# Fitting a nanobody to a DUF4873 domain-containing protein

The site on this DUF4873 domain-containing protein poses a problem of mixed chemistry. Its strands place hydrophobic side chains beside arginines and glutamates, so a binder has to cover greasy surface while leaving each charge access to water or a polar partner.

Target sequence: MEDDGYDGPAVVIVGEERFATRARLLGQFQPLDGRYRWYGRLAADEALTRLVGDRGAAVILRTEEGFAEGRIGEPDLWNRYRIEGESAPPFHVPFGVEDVEPADDH

Starting nanobody: EVQLVESGGGLVQPGRSLTLSCAASGFAVSKYFVGWYRQAPGKQRELVAAIFGRRTYYADSVKGRFTISRDNAKNSIYLQMNSLRPEDTALYYCARERDVLSPNLNPVWGQGTQVTVSS

The predicted pose of the binder on its target:
């Protein structure tokens, strides 16, 4: 549990639909609000873009290492969505990072 | 053979509680993303709650009222539904998601159990 990110296969769940994709994700601690934030890009997927368009959507992102709720917004010119979320990411984080947040006990 | 059998649905008054059960066979519930979905008349099926490892998920419409849990010894998952509202009326399904690397992403679905919340 040494990587603070993920690069690999993923499944995006939007409503009843499931889309196989690849996700490249990073995470970092956010000092301003005391939360761990994660974000990244999903590989291009025309079917996902057709469903979601520019409106954005709440999604469940599943990876080989876990899952989390996230949000996608507008796709880029190559039908790749940015995805982001807060707190528990859909990948393993280094042990020390999870234990040391400025707002651990609020 | 992988199977999921839901039970515990019924007709209840608003504000009451129900517990749904999902008995699984052919796989260990502890090793898969398993969840509860619901489908109301005229609507798409929506994910209500899910559990995988130590992580849980709840749709915004049920947060604070519904609780998912897992009993590995009985190979079952449960949905405790408190403070039920008429808009919770739906056919409730248990489902197991497939592996992320599976070429087939269609979940394994149970048959569903009806929950009706009415005066």

All structures are modeled, and every statement about binding is a prediction drawn from those models, not a measurement. Numbering runs sequentially along each chain, not by an antibody scheme. Each mutant is built from and compared with the parent, the best design so far.

## 1. Position 100

Swapping V to Q at position 100 sharply reduces predicted binding. In the parent, this CDR3 valine nestles against target P9, A10, V11, R62 and T63. The mutant has no reliable pose, plausibly because a longer, polar side chain suits this partly hydrophobic patch poorly.

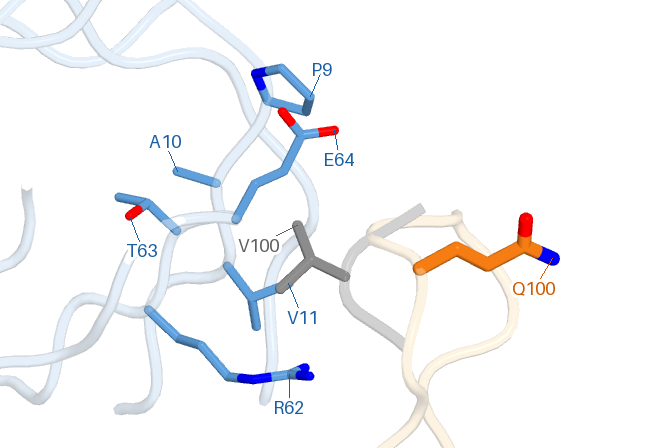
V to Q at position 100 near target P9, V11 and R62, with the old side chain gray, the new one orange and target residues blue. These views use one predicted model apiece and draw its polar contacts as dashes; the text goes by what most predictions agree on, which may be fewer bonds.

## 2. Position 28

With A to T at position 28, predicted binding is essentially unchanged. Neither residue at this CDR1 position makes lasting contact with the target, which probably explains the indifference. The parent keeps alanine.

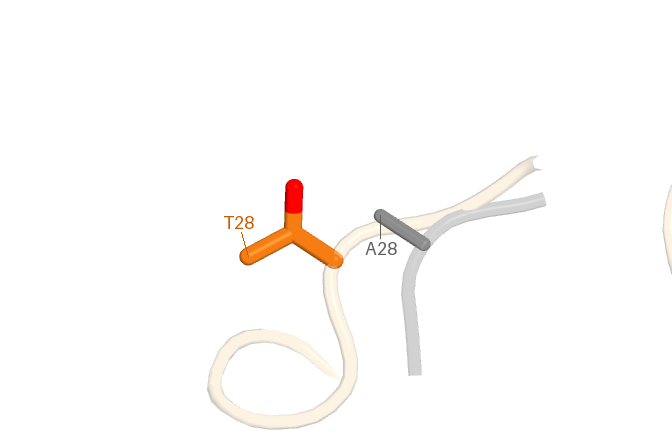
A to T at position 28, with no target residue close enough to draw.

## 3. Positions 52, 97, 100 and 107

This mutant combines F to E at position 52, E to R at 97, V to A at 100 and P to T at 107, and predicted binding is greatly reduced. Binder E97 forms a salt bridge with target R18, so reversing its charge may create repulsion. Alanine also offers less packing surface than valine. No dependable pose emerges, and the effects cannot be separated.

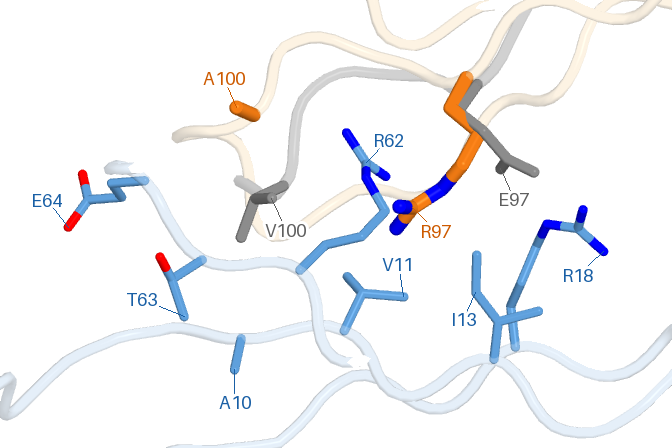
V to A at position 100 and E to R at 97, laid on the parent's pose near target V11, R18 and R62.

## 4. Positions 33, 52, 99 and 100

Together, F to I at position 33, F to L at 52, D to Y at 99 and V to I at 100 strongly reduce predicted binding. Both parent phenylalanines touch target F67, and binder F33 also meets target I60 and R62. Branched chains may substitute poorly for flat rings, but the mutant's placement is too uncertain to tell.

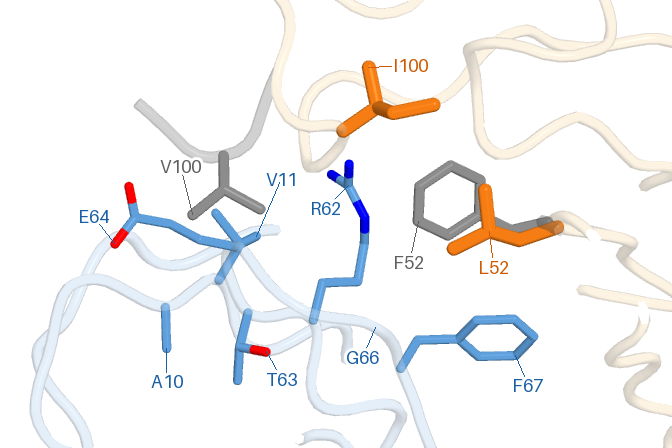
V to I at position 100 and F to L at 52, laid on the parent's pose near target V11, R62 and F67.

## 5. Positions 33, 55, 97 and 107

The swaps are F to I at position 33, R to W at 55, E to S at 97 and P to E at 107. Predicted binding is much reduced, with no settled pose. In the parent, R55 donates hydrogen bonds to the target backbone at F67, A88 and P89, a pattern tryptophan is unlikely to reproduce. Losing the salt bridge from binder E97 may also contribute.

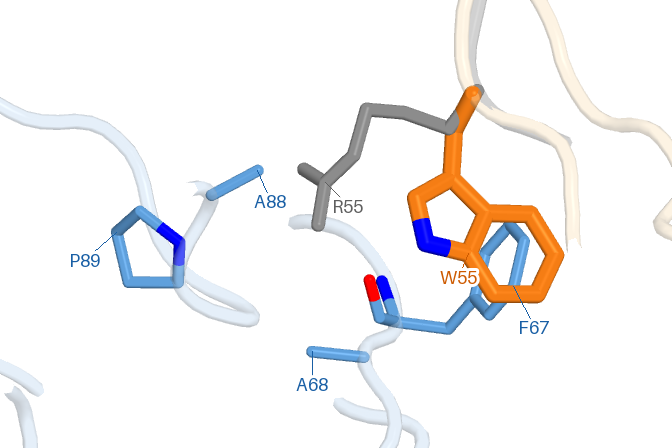
R to W at position 55, laid on the parent's pose near target F67, A88 and P89.

## 6. Positions 57, 101, 105 and 107

Changing Y to P at position 57, L to F at 101, L to I at 105 and P to G at 107 reduces predicted binding severely. All four parent residues touch the target, including binder L101 at target P9 and binder P107 at target R18. No trustworthy pose results. Proline might distort the CDR2 strand, and glycine might loosen CDR3.

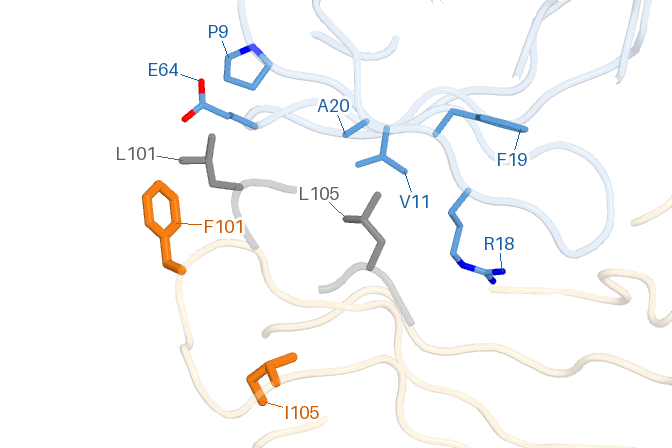
L to F at position 101 and L to I at 105, laid on the parent's pose near target P9, V11 and R18.

## 7. Positions 55, 56, 97 and 99

With R to L at position 55, T to F at 56, E to Y at 97 and D to W at 99, predicted binding is heavily reduced. Binder T56 and D99 only graze the target, whereas binder R55 and E97 make specific polar contacts. Trading those for hydrophobic bulk is a possible cause, though there is no reliable pose to confirm it.

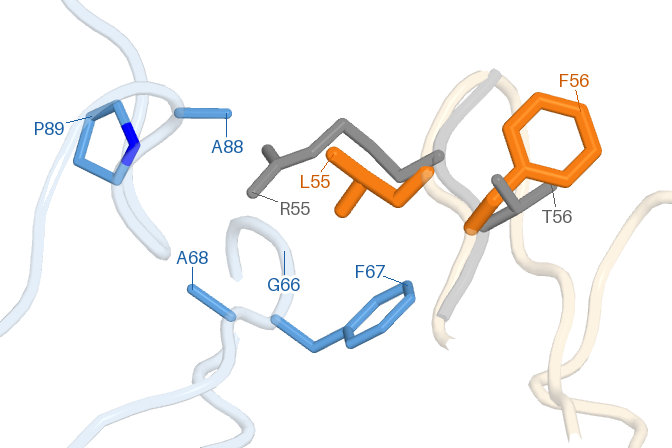
R to L at position 55 and T to F at 56, laid on the parent's pose near target F67, A88 and P89.

## 8. Position 57

A single swap, Y to L at position 57, greatly reduces predicted binding. The CDR2 tyrosine lies across target I60, F67 and E69, and the mutant cannot be placed with confidence. Hydrophobicity alone seems insufficient here, and a broad ring may be needed.

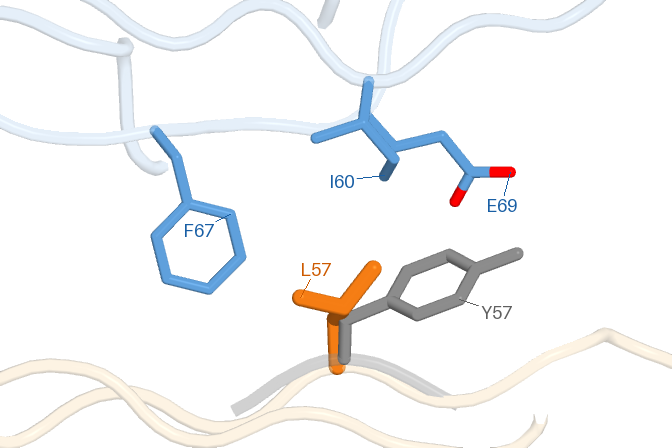
Y to L at position 57, laid on the parent's pose near target I60, F67 and E69.

## 9. Position 55

Swapping R to K at position 55 leaves predicted binding about the same. Lysine keeps the hydrogen bonds to the target backbone at F67, A88 and P89, along with the packing. Either long, positive donor appears to serve, and the parent retains arginine.

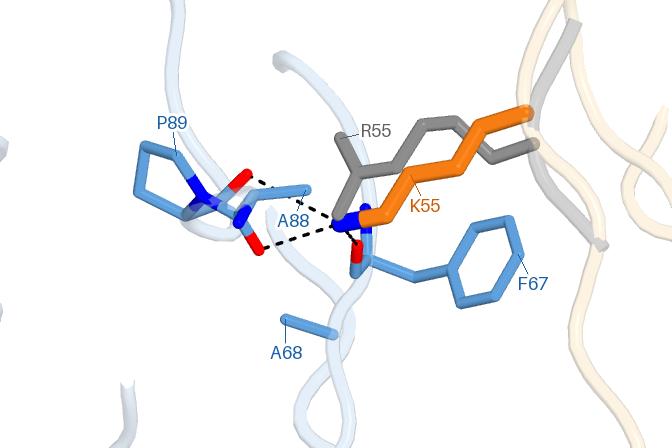
R to K at position 55 beside target F67, A88 and P89.

## 10. Positions 33, 52, 97 and 99

This mutant carries F to D at position 33, F to L at 52, E to Q at 97 and D to W at 99. Predicted binding is sharply reduced and the pose is unresolved. Aspartate would bring a charge against hydrophobic target I60 and F67, and glutamine cannot form a salt bridge with target R18. Either could contribute.

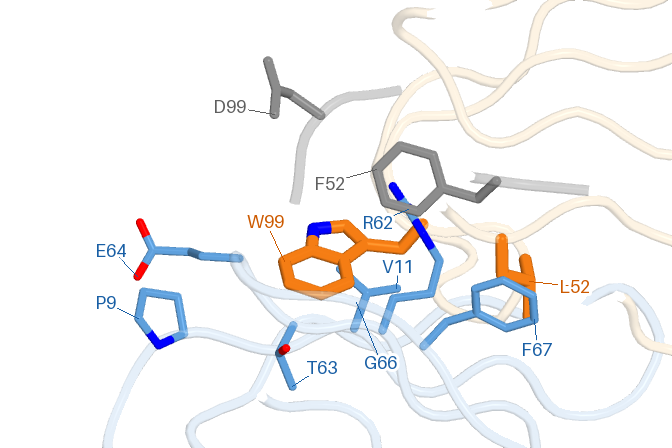
D to W at position 99 and F to L at 52, laid on the parent's pose near target R62, G66 and F67.

## 11. Position 101

Changing L to P at position 101 improves predicted binding. Proline keeps leucine's contact with target P9 and adds target E64, while binder Q44 in the framework now touches target E16. The rigid ring may favor a suitable bend in CDR3. This mutant becomes the parent.

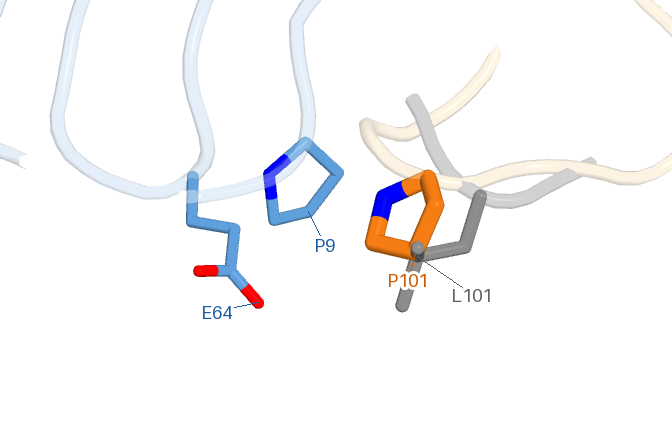
L to P at position 101 beside target P9 and E64.

## 12. Position 105

With L to F at position 105, predicted binding is strongly reduced. The parent's CDR3 leucine rests on target R18, F19 and A20, while the mutant finds no convincing pose. A larger, stiffer side chain may not fit against this strand.

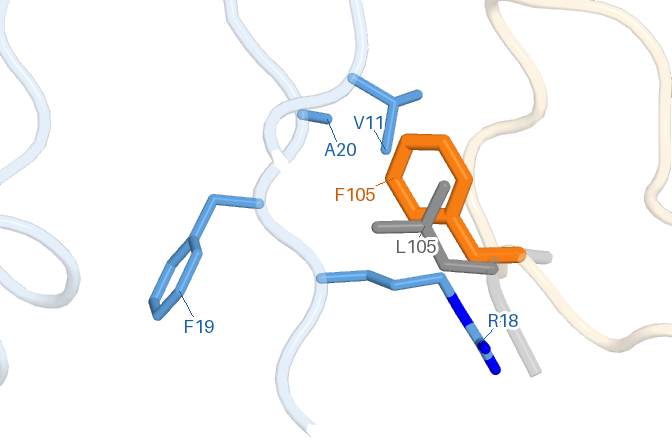
L to F at position 105 beside target V11, R18, F19 and A20.

## 13. Position 57

The swap of Y to R at position 57 reduces predicted binding by a wide margin. Arginine could in principle pair with target E69, but no reliable pose appears. As with leucine, the likely cost is the loss of a ring over target I60 and F67.

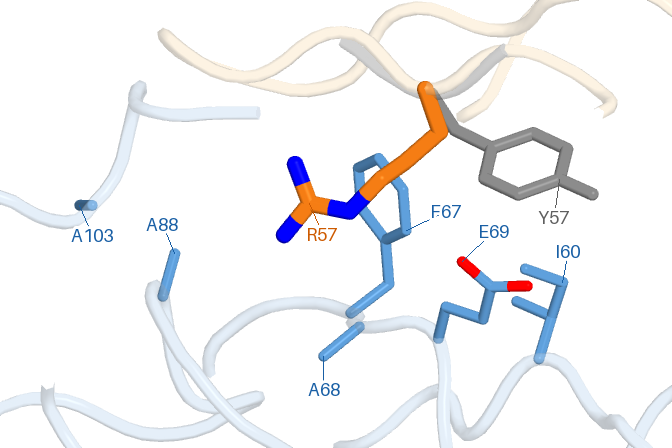
Y to R at position 57, laid on the parent's pose near target I60, F67 and E69.

## 14. Position 52

On its own, F to E at position 52 improves predicted binding. The CDR2 glutamate still touches target F67, loses target G66 and gains no salt bridge, so the contacts do not explain the gain. Mutant 3 included this swap, which suggests that its loss came from the accompanying swaps, although its parent differed. Binder E52 is carried forward with P101.

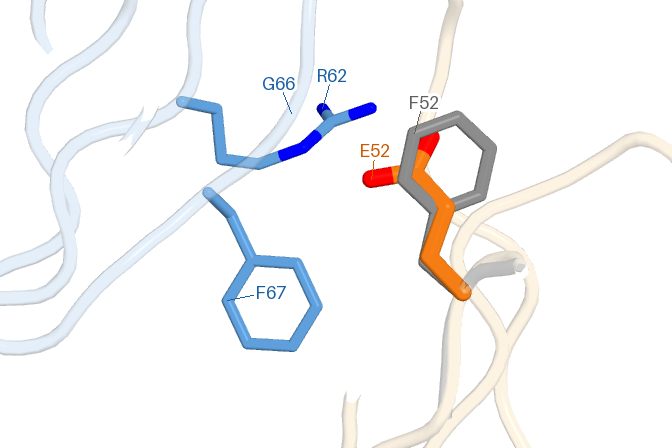
F to E at position 52 beside target R62, G66 and F67.

## 15. Positions 33, 55, 56 and 58

Combining F to Q at position 33, R to L at 55, T to S at 56 and Y to H at 58 leaves predicted binding much reduced and the pose uncertain. Binder T56 and Y58 have little or no target contact. Suspicion therefore falls on losing the ring of binder F33 and the hydrogen bonds of R55, though neither is isolated.

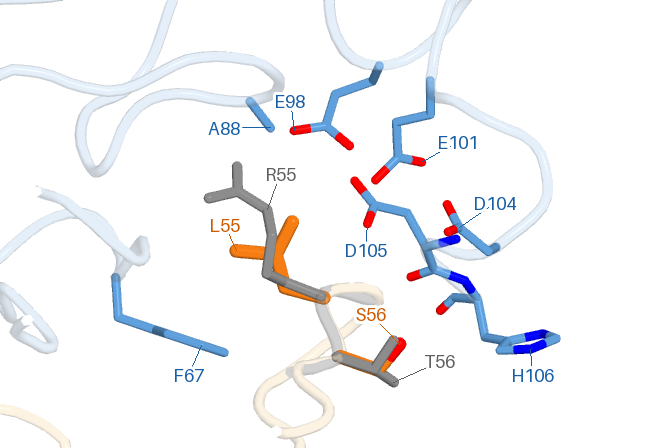
R to L at position 55 and T to S at 56, laid on the parent's pose near target F67 and A88.

## 16. Positions 57, 98, 99 and 101

With Y to W at position 57, R to N at 98, D to R at 99 and P to L at 101, predicted binding is improved. Tryptophan keeps the packing against target I60, F67 and E69 and adds a hydrogen bond to that glutamate, consistent with a preference for a ring here.

Binder N98 preserves a backbone hydrogen bond with target R62, which binder R99 only brushes. The restored leucine touches target P9 and E64, as proline did. Binder E97 gains packing against target R62, and binder L105 takes over from V100 in contacting target V11. No swap can take sole credit, and all four pass into the new parent.

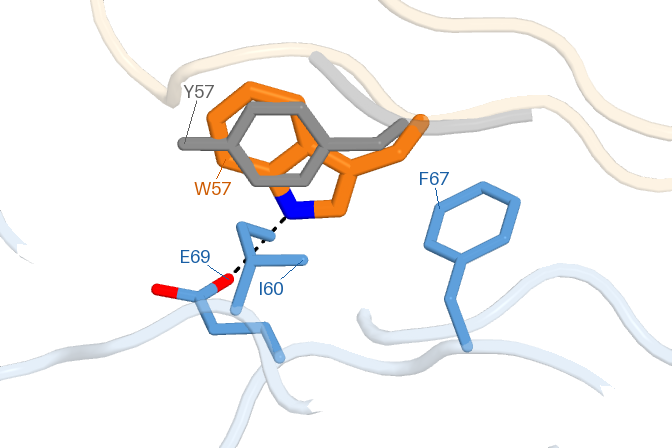
Y to W at position 57 beside target I60, F67 and E69.

## 17. Positions 33, 55, 101 and 105

Swapping F to Y at position 33, R to H at 55, L to F at 101 and L to I at 105 greatly reduces predicted binding. The shorter histidine loses steady contact with the target, tyrosine gives up target I60, and phenylalanine gives up target P9. Isoleucine keeps leucine's contacts.

Binder V100 gains contact with target E64, but target E69 loses its hydrogen bond from binder W57 and now lies near the like charge of binder D60. These losses may add up, and the parent stays.

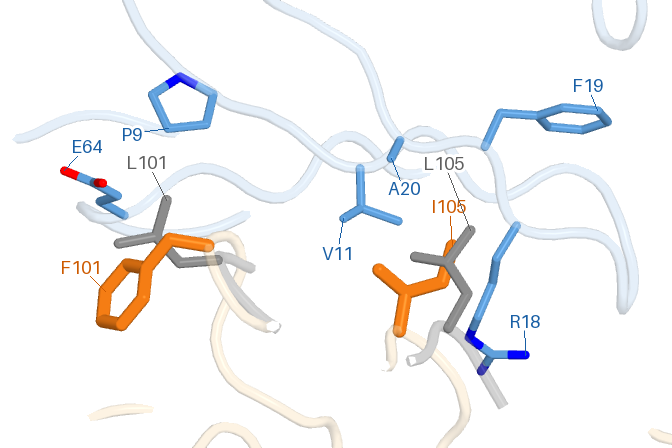
L to I at position 105 and L to F at 101 near target P9, R18, A20 and E64.

## What the predictions favor

The best design is mutant 16, with predicted binding greatly improved over the start and a confidently modeled interface. Its net swaps are F to E at position 52, Y to W at 57, R to N at 98 and D to R at 99.

Final nanobody: EVQLVESGGGLVQPGRSLTLSCAASGFAVSKYFVGWYRQAPGKQRELVAAIEGRRTWYADSVKGRFTISRDNAKNSIYLQMNSLRPEDTALYYCARENRVLSPNLNPVWGQGTQVTVSS

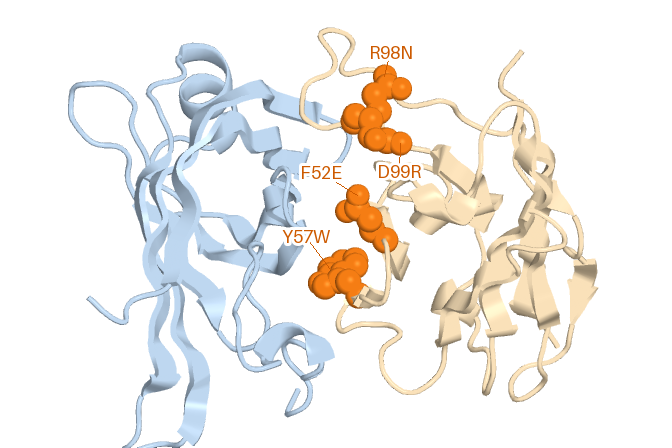
The final complex, with the target pale blue, the binder pale orange and side chains that differ from the start as orange spheres.

Over target I60 and F67, the predictions favor an aromatic ring at binder position 57, either tyrosine or a tryptophan that also hydrogen-bonds to target E69. Nearby, binder position 52 fares better with glutamate than phenylalanine. In CDR3, they favor aliphatic side chains: valine at 100 against target P9 and A10, proline or leucine at 101, and leucine at 105 along target R18 to A20.

Three further binder preferences are less certain, because each is lost only in combined swaps. They are phenylalanine at 33, arginine or lysine at 55 to reach the target backbone, and glutamate at 97 to pair with target R18. The framework contacts from binder Y37 to target R18 and from binder R45 to target E16 go untested.

The predictions argue against leucine or arginine at binder position 57, glutamine at 100 and phenylalanine at 105. They also disfavor combinations that strip several established contacts at once.